# A minibinder for a Rhodobacterales site-specific recombinase

The target was a site-specific recombinase from Rhodobacterales, or possibly one domain of it.

Target sequence: MANATRRDYRKCADFLRPISDAPVSAIDRPLVAGIHDKAASKIGWRRANMVRTFLSQVCRYAIPKGLIDQDFAAGVIPKPNPKDRPYANRPWTVEERAAVLDRAPPHIRIAIALIMNTGLDPSDALRLTRRQIDNNTNWAVRGKTGHEVAIPIGHSLQQALDDAPSHDAVTILANSSGQPWTYNGISTVWHRFKKKLEAEGVLQTGLTLKGLHHTVATTLREAGLEERQIADLLGQKTPSMARHYSRSANLADHNRITMETLERENERRSKVVKPFKKTVET

Starting binder sequence: MSENQELAAEVRRRFERRIEEADDPEERRRLERALEEFNEEMAEADDDVDDDEFFGALGAAAFLHSGDGFLGSAFILDLLDDVLDDDDD

The predicted pose of the binder on its target:
């Protein structure tokens, strides 16, 4: 287990070392794509994707220095598993989202809906409290680093919140016992639920809650949003964003448009797939 | 913790050691900035840090340590090799 992961990291580092002295200003999309292809050929598809992510982060930090004008690695499509297996935390398909939402227990369903309609990382979604909702239309979320993110509540999220089970926990999300979720707790319940669906043939393997978080980014990218707008919504901090925005007010304004786009795309895609069933009992 | 969070802790210890040993004030500042950003990237990734997120955090550190002009830093790659060798029984 640990030895296989460490070998992967060692292979990536050995691959990168000969090119580490290359000036960042020489980077363009053909170069990054070529590096990615060569890595896939020499050290395999998974390690090539790790190299791509390394280069993407270098690009992200180089942009505000004026060295390059875009993340040339972000447009390079990750190499798929040659055995047609999904990579870790892959985005969910439209069909997978619909199948899960149709079958999930209510306390899991609302967690899925929250992540899907906000782009919050799973652990941030679990920590979201009722007091972070200001005037029922806006709310702020603190990441692990203490950074605040303002994410407006759209129509689809409000509907999901209205339909969610009642509970007395301080957090928006609660487990079936009415207590705030721990990450390990929701992961265990999620794993058991998805294994049931896999055994029934309803769901393919590889679905994770972190993959659902990545699905929001993918949806927005397919809708034509810039990587900066996506990073703003997801609460991803870069040096350029710190220079360009006052924290909560300007970020909330920018995120409003992004959230409107996400809501439109989620609605459009749900109309192609059978709508989420409502359980109206009690 | 995740295996990658354990690796990150070892990376932090190696950074801190290098910072303490640095004689050149400019090199110390570059190491401190690289460590700060590595920590920020790791904090944005949860307990389920995957390999891409971990290696991405190394990319940010490598760029910042390089002095803002190079694709990476041999020092950061050597630091990772040291971390991997200590746990390579």
């Amino acid at each position: 287990m640990a030895n296989a992961t460490r070998r992967d990291y060692r292979k990536c580092a050995d691959f990168l070392r000969p090119i580490s002295d290359a000036p960042v200003s020489a980077i363009d999309r053909p170069l990054v794509a070529g590096i990615h292809d060569k890595a896939a050929s020499k050290i395999g598809w998974r390690r090539a994707n790790m190299v791509r992510t390394f280069l993407s982060q270098v690009c992200r930090y180089a942009i505000p220095k004026g060295l390059i004008d875009q993340d040339f690695a972000a447009g390079v499509i990750p190499k798929p598993n040659p055995k047609d297996r999904p990579y870790a935390n892959r985005p969910w398909t439209v069909e997978e989202r619909a199948a899960v939402l149709d079958r999930a227990p209510p306390h899991i369903r609302i967690a899925i809906a929250l992540i899907m309609n906000t782009g919050l990382d799973p652990s941030d979604a679990l920590r979201l409290t009722r007091r972070q909702i200001d005037n029922n239309t806006n709310w702020a979320v603190r990441g692990k680093t203490g950074h605040e993110v303002a994410i407006p509540i759209g129509h689809s999220l409000q509907q999901a919140l209205d339909d969610a089970p009642s509970h007395d926990a301080v957090t928006i999300l609660a487990n079936s016992s009415g207590q705030p979720w721990t990450y390990n707790g929701i992961s265990t319940v999620w794993h058991r639920f998805k294994k049931k669906l896999e055994a029934e043939g309803v769901l393919q393997t590889g679905l994770t809650l972190k993959g659902l978080h990545h699905t929001v980014a993918t949806t927005l990218r397919e809708a034509g949003l810039e990587e900066r707008q996506i990073a703003d919504l997801l609460g991803q901090k870069t040096p350029s964003m710190a220079r360009h925005y006052s924290r909560s007010a300007n970020l909330a304004d920018h995120n409003r448009i992004t959230m409107e786009t996400l809501e439109r795309e989620n609605e459009r895609r749900s109309k192609v797939v059978k709508p989420f069933k409502k359980t109206v009992e009690t | 913790m995740s295996e990658n969070q354990e690796l990150a802790a070892e990376v932090r210890r190696r950074f801190e050691r290098r910072i303490e040993e640095a004689d050149d004030p400019e090199e110390r500042r570059r190491l401190e900035r690289a460590l700060e950003e590595f920590n920020e990237e790791m904090a944005e990734a949860d307990d389920d840090v995957d390999d891409d997120e971990f290696f991405g955090a190394l990319g940010a550190a490598a760029f910042l340590h390089s002095g803002d002009g190079f694709l990476g830093s041999a020092f950061i790659l050597d630091l990772l090799d040291d971390v991997l060798d200590d746990d390579d029984d």

All structures and binding outcomes described here were predicted by a model, and none was measured in an experiment.

## The contacts around target Tyr9

The first variant introduced p.Leu7Phe, p.Glu37Asp and p.Glu40Ile into the binder, and predicted affinity stayed about the same. In helix 1, Leu7 had rested against target Tyr9, and the larger phenylalanine also reached target Thr5 and Arg6. In helix 2, the shorter Asp37 still touched target Tyr61 but lost the hydrogen bond to it, while position 40 had no steady partner before or after. Gains and losses may have cancelled. The starting design remained the parent, the design on which the next variant was built.

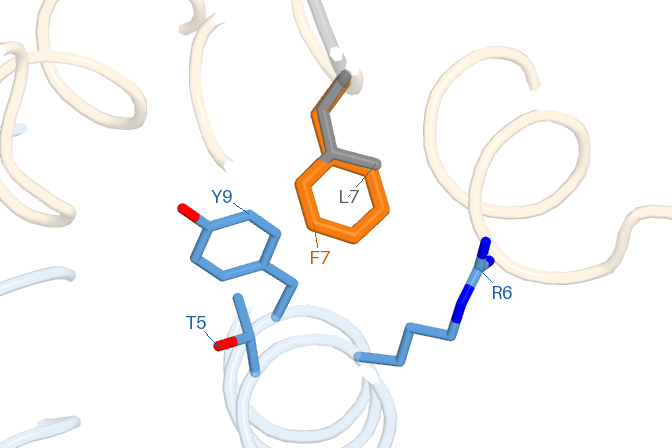
The p.Leu7Phe site, with the old side chain in gray, the new one in orange, and target Thr5, Arg6 and Tyr9 in blue. Here and below, any dashes link polar atoms that lie close in one sampled model; the discussion ignores those that don't recur across predictions.

Carrying p.Leu7Met and p.Phe54Tyr, the binder was predicted to bind far worse than the parent. Its Leu7 and Phe54, the latter in helix 3, had both lain against target Tyr9. The variant could not be placed reliably on the target, so its contacts were unknown. A more flexible chain or an added hydroxyl may have unsettled this hydrophobic cluster, and neither was kept.

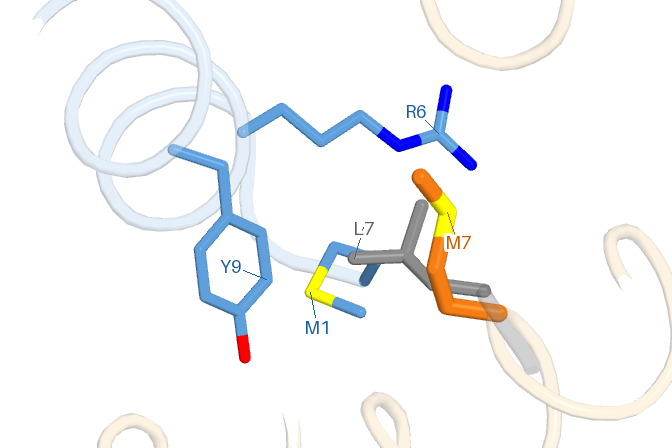
The p.Leu7Met site with target Met1, Arg6 and Tyr9.

## The loop before helix 4 and its surroundings

As far as predicted binding went, p.Leu71Ile was beneficial. In the binder loop between helices 3 and 4, Leu71 had contacted target Ile19, Ala22, Ile27 and Leu55. Isoleucine kept the main-chain hydrogen bond to target Ala22 but exchanged the contacts with Ile19 and Leu55 for target Ser20, Val24 and Val58. Since the two side chains are isomers, the gain probably came from shape, with a branch nearer the backbone suiting this largely hydrophobic pocket. The variant became the parent.

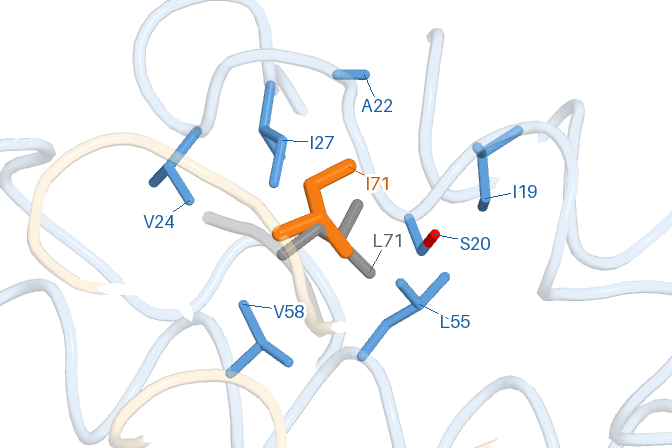
The p.Leu71Ile site among target Ile19, Ser20, Ala22, Val24, Ile27, Leu55 and Val58.

Consider p.Phe54Lys, p.Ile71Leu and p.Asp85Glu, which together greatly worsened modelled binding. No dependable arrangement of the complex emerged. Binder Leu71 had been compatible with such an arrangement at the start, and Glu85 preserved the charge with which Asp85 had paired with target Arg10. Suspicion therefore fell on Lys54, which replaced an aromatic neighbour of target Tyr9 with a charged chain, although it was not tested alone. The parent was retained.

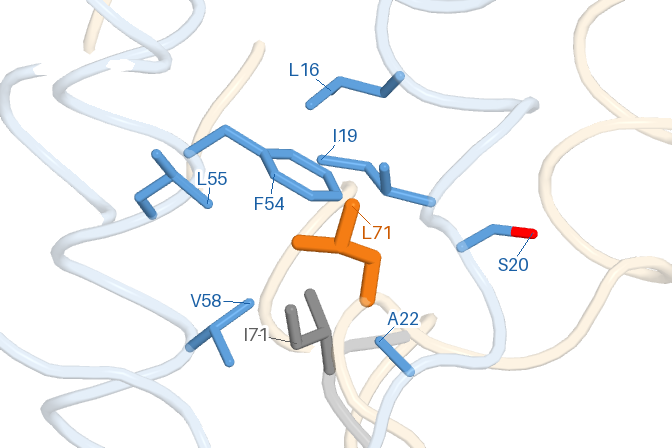
The p.Ile71Leu site with target residues including Ile19, Ala22, Leu55 and Val58.

The model estimated that p.Glu40Arg with p.Ala74Ser boosted binding. Binder position 40 still had no steady partner, and Ser74 in helix 4 only grazed target Arg17 and Ser20, as alanine had. Elsewhere, binder Glu41 settled against target Tyr61, and binder Phe70 against target Pro23. Contacts at the mutated sites did not explain the gain, but both mutations were carried forward.

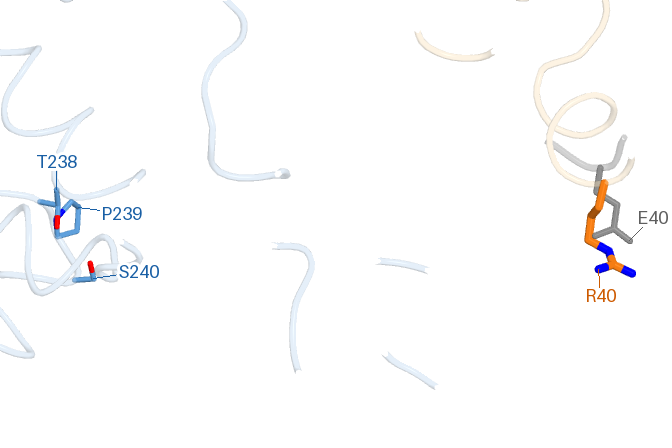
The p.Glu40Arg site with target Thr238, Pro239 and Ser240.

The joint effect of p.Asn4Thr, p.Ser73Ala and p.Asp81Glu was to raise predicted affinity. Binder Thr4 preserved a hydrogen bond to target Tyr9, and Glu81 preserved a salt bridge to target Arg17, still near the like charge of target Asp14. The clearest change was at the start of helix 4, where Ser73 had only brushed target Ser20 and alanine now fitted against both Ser20 and target Phe54. A helix-favouring methyl group plausibly suited that aromatic neighbour, though its contribution was not isolated. All three mutations entered the parent.

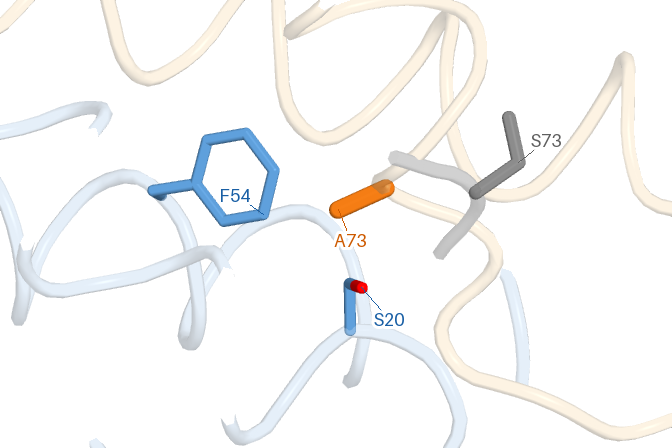
The p.Ser73Ala site with target Ser20 and Phe54.

## The binding faces of helices 3 and 4

With p.Phe63Ala and p.Glu81Asp, the binder was expected to bind worse than the parent. Its Phe63 had occupied a pocket formed by target Val24, Val58, Tyr61, Ala62, Lys65 and Leu67. Alanine was left with the Tyr61 contact and a backbone hydrogen bond to Lys65. Because binder Asp81 still paired with target Arg17, the emptied pocket seemed the likelier cause. Both mutations were dropped.

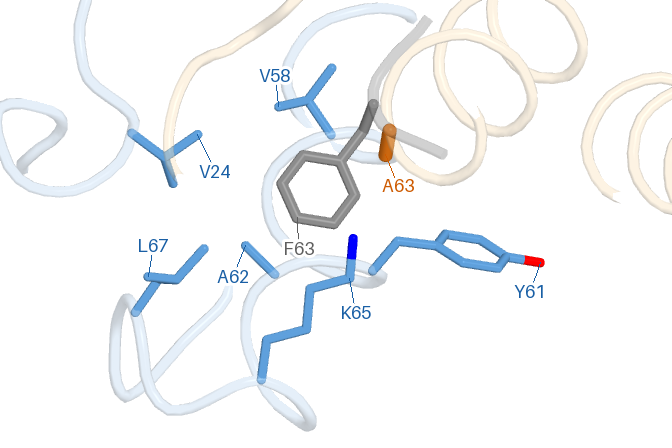
The p.Phe63Ala site among target Val24, Val58, Tyr61, Ala62, Lys65 and Leu67.

For computed binding, p.Phe55Tyr with p.Glu81Leu was roughly neutral. Binder Tyr55 kept the ring's contacts with target Tyr9, Cys12, Leu16 and Met50, touched target Phe54, and hydrogen-bonded to the target backbone at Tyr9 and Ala13. Binder Leu81 gave up the salt bridge to target Arg17, but removed a negative charge near target Asp14 and leaned on target Arg10 and Ala13. These exchanges may have balanced, and the parent stood.

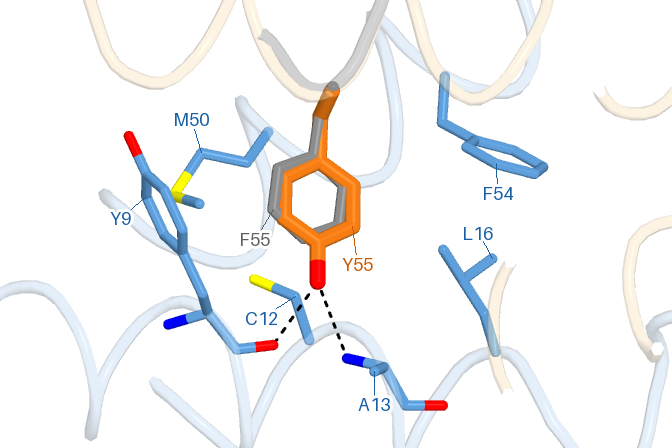
The p.Phe55Tyr site with target Tyr9, Cys12, Ala13, Leu16, Met50 and Phe54, the old binder overlaid on the new pose.

Next came p.Asp51Pro and p.Gly59Ala, which sharply worsened predicted binding. At the start of helix 3, Asp51 had hydrogen-bonded to target Tyr9 and paired with target Arg46. Proline kept only the nonpolar contacts with target Tyr9 and Met50. Further along, Gly59 had skimmed target Phe54, Gln57 and Val58. Alanine pressed on that phenylalanine, while binder Leu58 lost contact with it and binder Phe63 lost target Val58. The missing polar bonds, a methyl group wedged between the helices, or both could have been responsible. The variant was discarded.

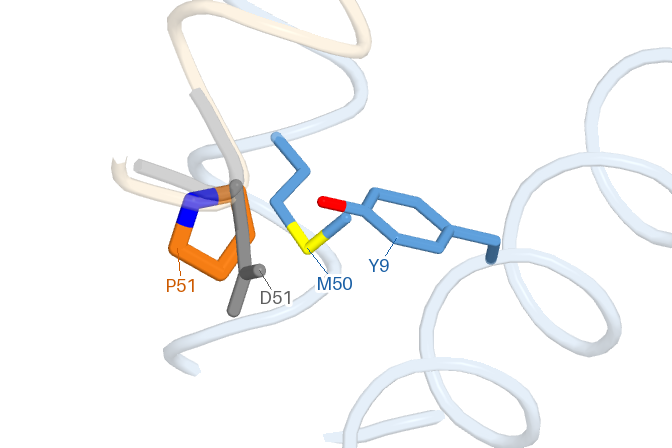
The p.Asp51Pro site with target Tyr9 and Met50, the old binder overlaid on the new pose.

By the model's estimate, p.Gly72Met with p.Leu77Arg greatly diminished binding. In the binder loop, Met72 kept glycine's main-chain hydrogen bond to target Ser20 but added bulk against target Leu16, Ser20 and Phe54. In helix 4, Leu77 had covered target Ala13, Leu16 and Arg17. Arginine left the first two, hydrogen-bonded to Ser20 and brought a positive charge beside Arg17. The binder shifted on the target, suggesting crowding, repulsion or both, and neither mutation was kept.

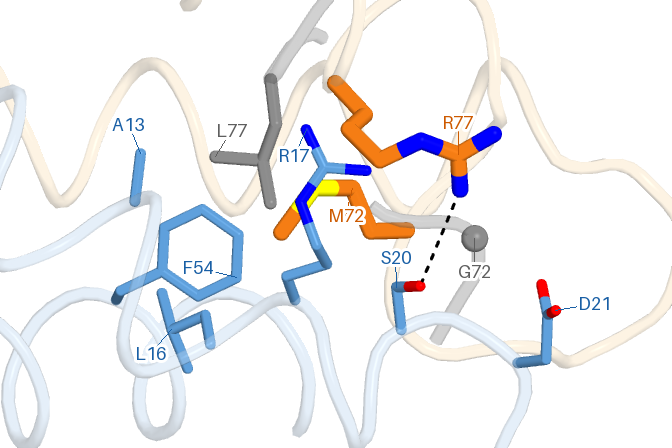
The p.Leu77Arg and p.Gly72Met sites with target Ala13, Leu16, Arg17, Ser20, Asp21 and Phe54.

## The target loop around Ser20 and the flanking contacts

Together, p.Leu7Ile and p.Phe70Thr raised predicted affinity. Binder Ile7 touched target Arg6 and Tyr9, as leucine had in the parent. In the binder loop, Phe70 had lain over target Ala22 and Pro23, whereas threonine sat against target Asp21 and Ala22. Nearby, the backbones of binder Ala73 and Ser74 gained hydrogen bonds to target Ser20, and binder Ile71 reached target Ile19. The smaller, polar residue may have let the two loops fit more closely, although the gain belonged to the pair. This variant became the parent.

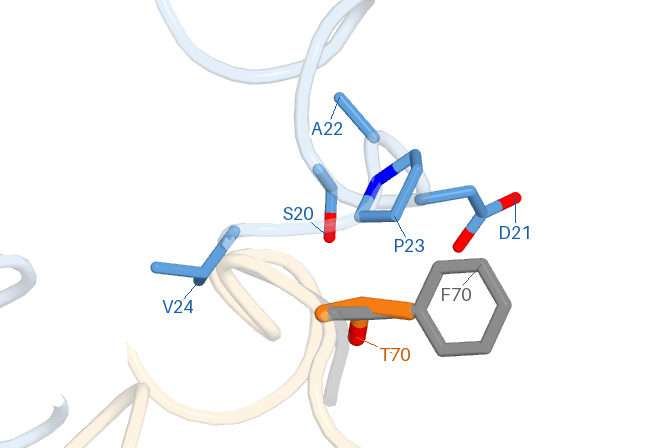
The p.Phe70Thr site with target Ser20 through Val24, the old binder overlaid on the new pose.

Bearing p.Ala43Glu and p.Ala62Ser, the binder was predicted to bind much like the parent. In helix 2, Glu43 lost alanine's contact with target Tyr183 and found no steady replacement. In helix 3, Ser62 rested on target Phe54, which alanine had scarcely reached. The effects were presumably small or offsetting, and neither mutation was adopted.

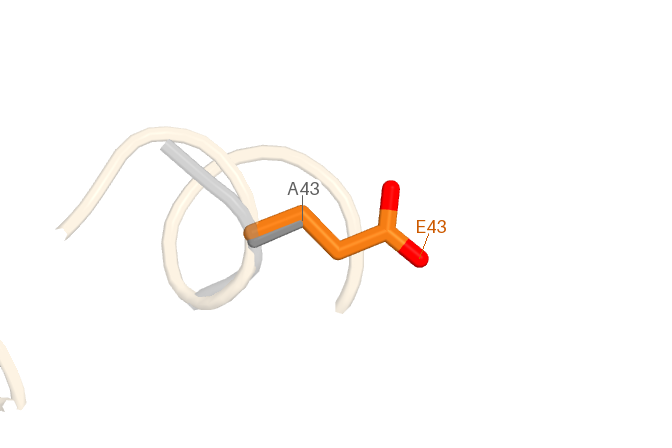
The p.Ala43Glu site, with the old binder overlaid on the new pose and no target residue near enough to be drawn.

In terms of modelled binding, p.Leu84Val was about neutral. Near the end of helix 4, valine met the same target residues as leucine: Arg6, Tyr9 and Arg10. A smaller hydrophobic group apparently sufficed against the ring and the arginines' aliphatic stems. The parent kept Leu84.

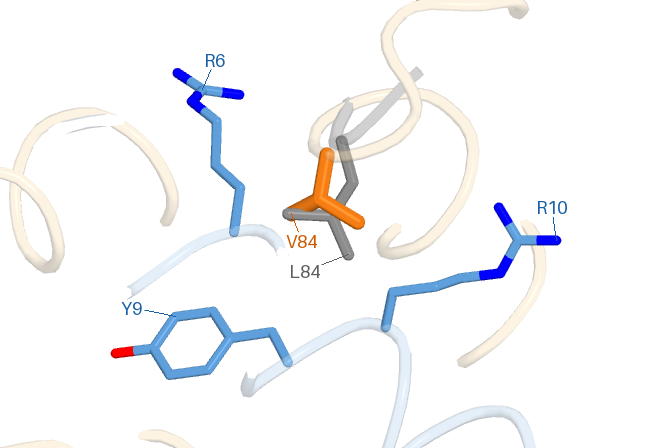
The p.Leu84Val site with target Arg6, Tyr9 and Arg10, the old binder overlaid on the new pose.

## Along helices 2 and 3

Take p.Ala62Trp, which made predicted binding far worse. Binder Ala62 had lain just within reach of target Phe54, yet tryptophan made no steady target contact. Binder Ile71 also lost its packing against target Ile19, as did binder Ala73 against target Ser20. Since serine had been tolerated here, the indole was probably too large to fit without disturbing its neighbours. Alanine was retained.

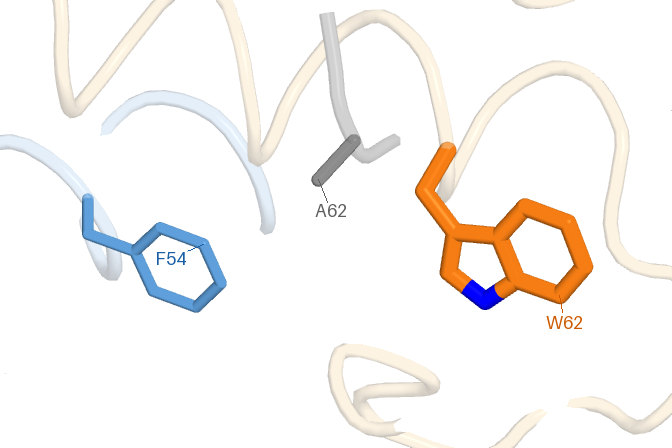
The p.Ala62Trp site with target Phe54.

The model indicated that p.Ala45Val with p.Glu53Asp hardly changed binding. Position 45 in helix 2 had no steady target contact with either side chain, and shortening Glu53 in helix 3 removed only a glancing contact with target Asn89. Both sites appeared peripheral, and the parent was unchanged.

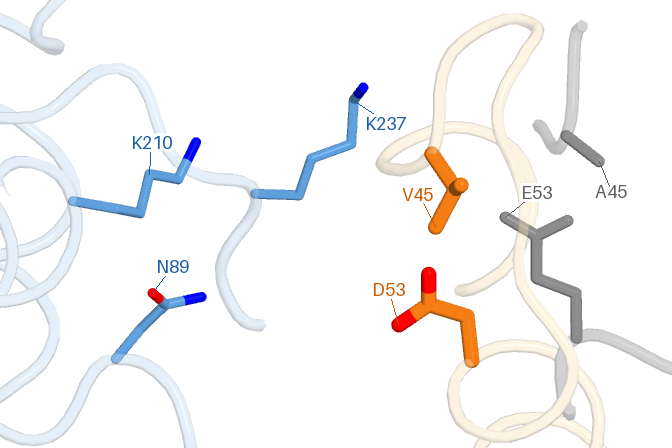
The p.Glu53Asp and p.Ala45Val sites with target Asn89, Lys210 and Lys237.

Introducing p.Glu37Lys left predicted affinity about where it was. Lysine lost glutamate's hydrogen bond to target Tyr61 but still lay against that residue, as aspartate had earlier. Neither the bond nor the negative charge therefore seemed essential at this helix 2 position. The mutation was not carried forward.

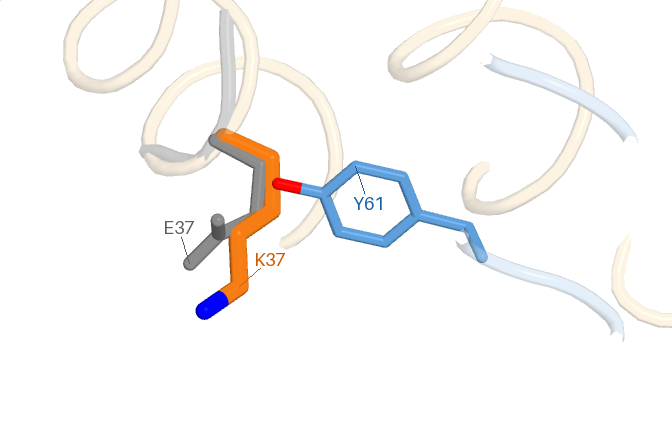
The p.Glu37Lys site with target Tyr61, the old binder overlaid on the new pose.

Carrying p.Asp52Glu, the binder was computed to bind about as well as the parent. In helix 3, Asp52 had touched target Met50 and Thr53 and hydrogen-bonded to the Met50 backbone. The longer glutamate bonded to Thr53 instead and also reached target Asn49. One polar contact apparently substituted for another, and the parent kept Asp52.

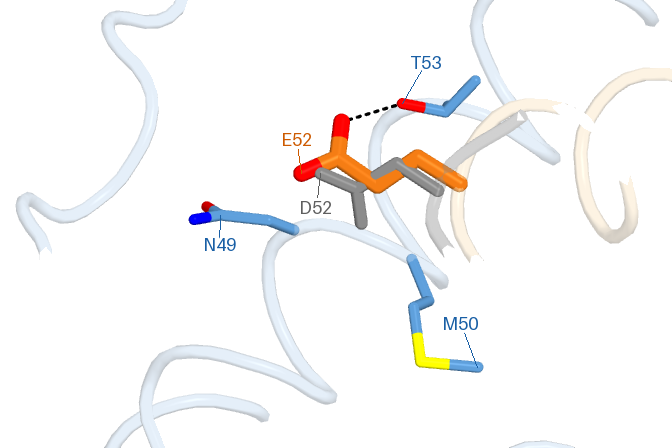
The p.Asp52Glu site with target Asn49, Met50 and Thr53.

## The interface as a whole

The best design carried p.Asn4Thr, p.Leu7Ile, p.Glu40Arg, p.Phe70Thr, p.Leu71Ile, p.Ser73Ala, p.Ala74Ser and p.Asp81Glu. It was predicted to bind far better than the starting design, through a confidently modelled interface.

Final binder sequence: MSETQEIAAEVRRRFERRIEEADDPEERRRLERALEEFNREMAEADDDVDDDEFFGALGAAAFLHSGDGTIGASFILDLLEDVLDDDDD

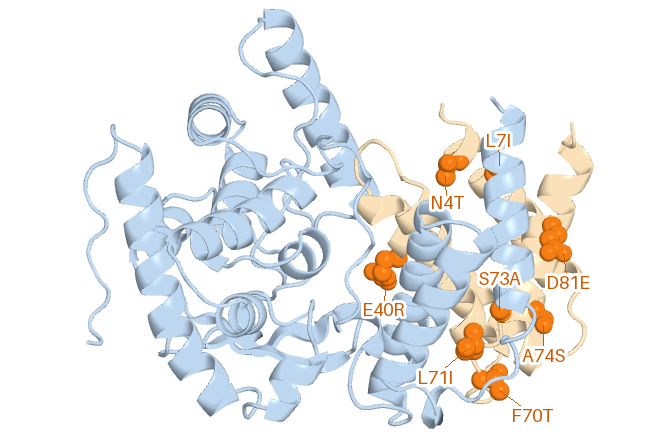
The final complex, with the target in pale blue, the binder in pale orange and side chains that differ from the start as orange spheres.

The predictions favoured a hydrophobic centre, with binder Phe54 and Ile7 against target Tyr9, an aromatic ring at 55 beside target Leu16 and Met50, Phe63 in the pocket lined by target Val58 and Tyr61, and Leu77 over target Ala13 and Leu16. They also favoured a binder loop that paired its backbone with target Ser20, Ala22 and Val24, with Ile71 as its anchor and small residues on either side. Only Ile71 improved predicted binding as a single mutation, and most other preferences were inferred from combined changes.

Around that centre, the favoured design kept Asp51 bonded to target Tyr9, and acidic residues in and beyond helix 4 facing target Arg6, Arg10 and Arg17. Binder positions 37, 43, 45, 52, 53 and 84 tolerated the substitutions tried. The predictions argued most directly against bulk at binder position 62. With less certainty, they argued against a hydroxyl or charge at 54, proline at 51, loss of the ring at 63, enlargement of Gly59 or Gly72, and a positive charge at 77.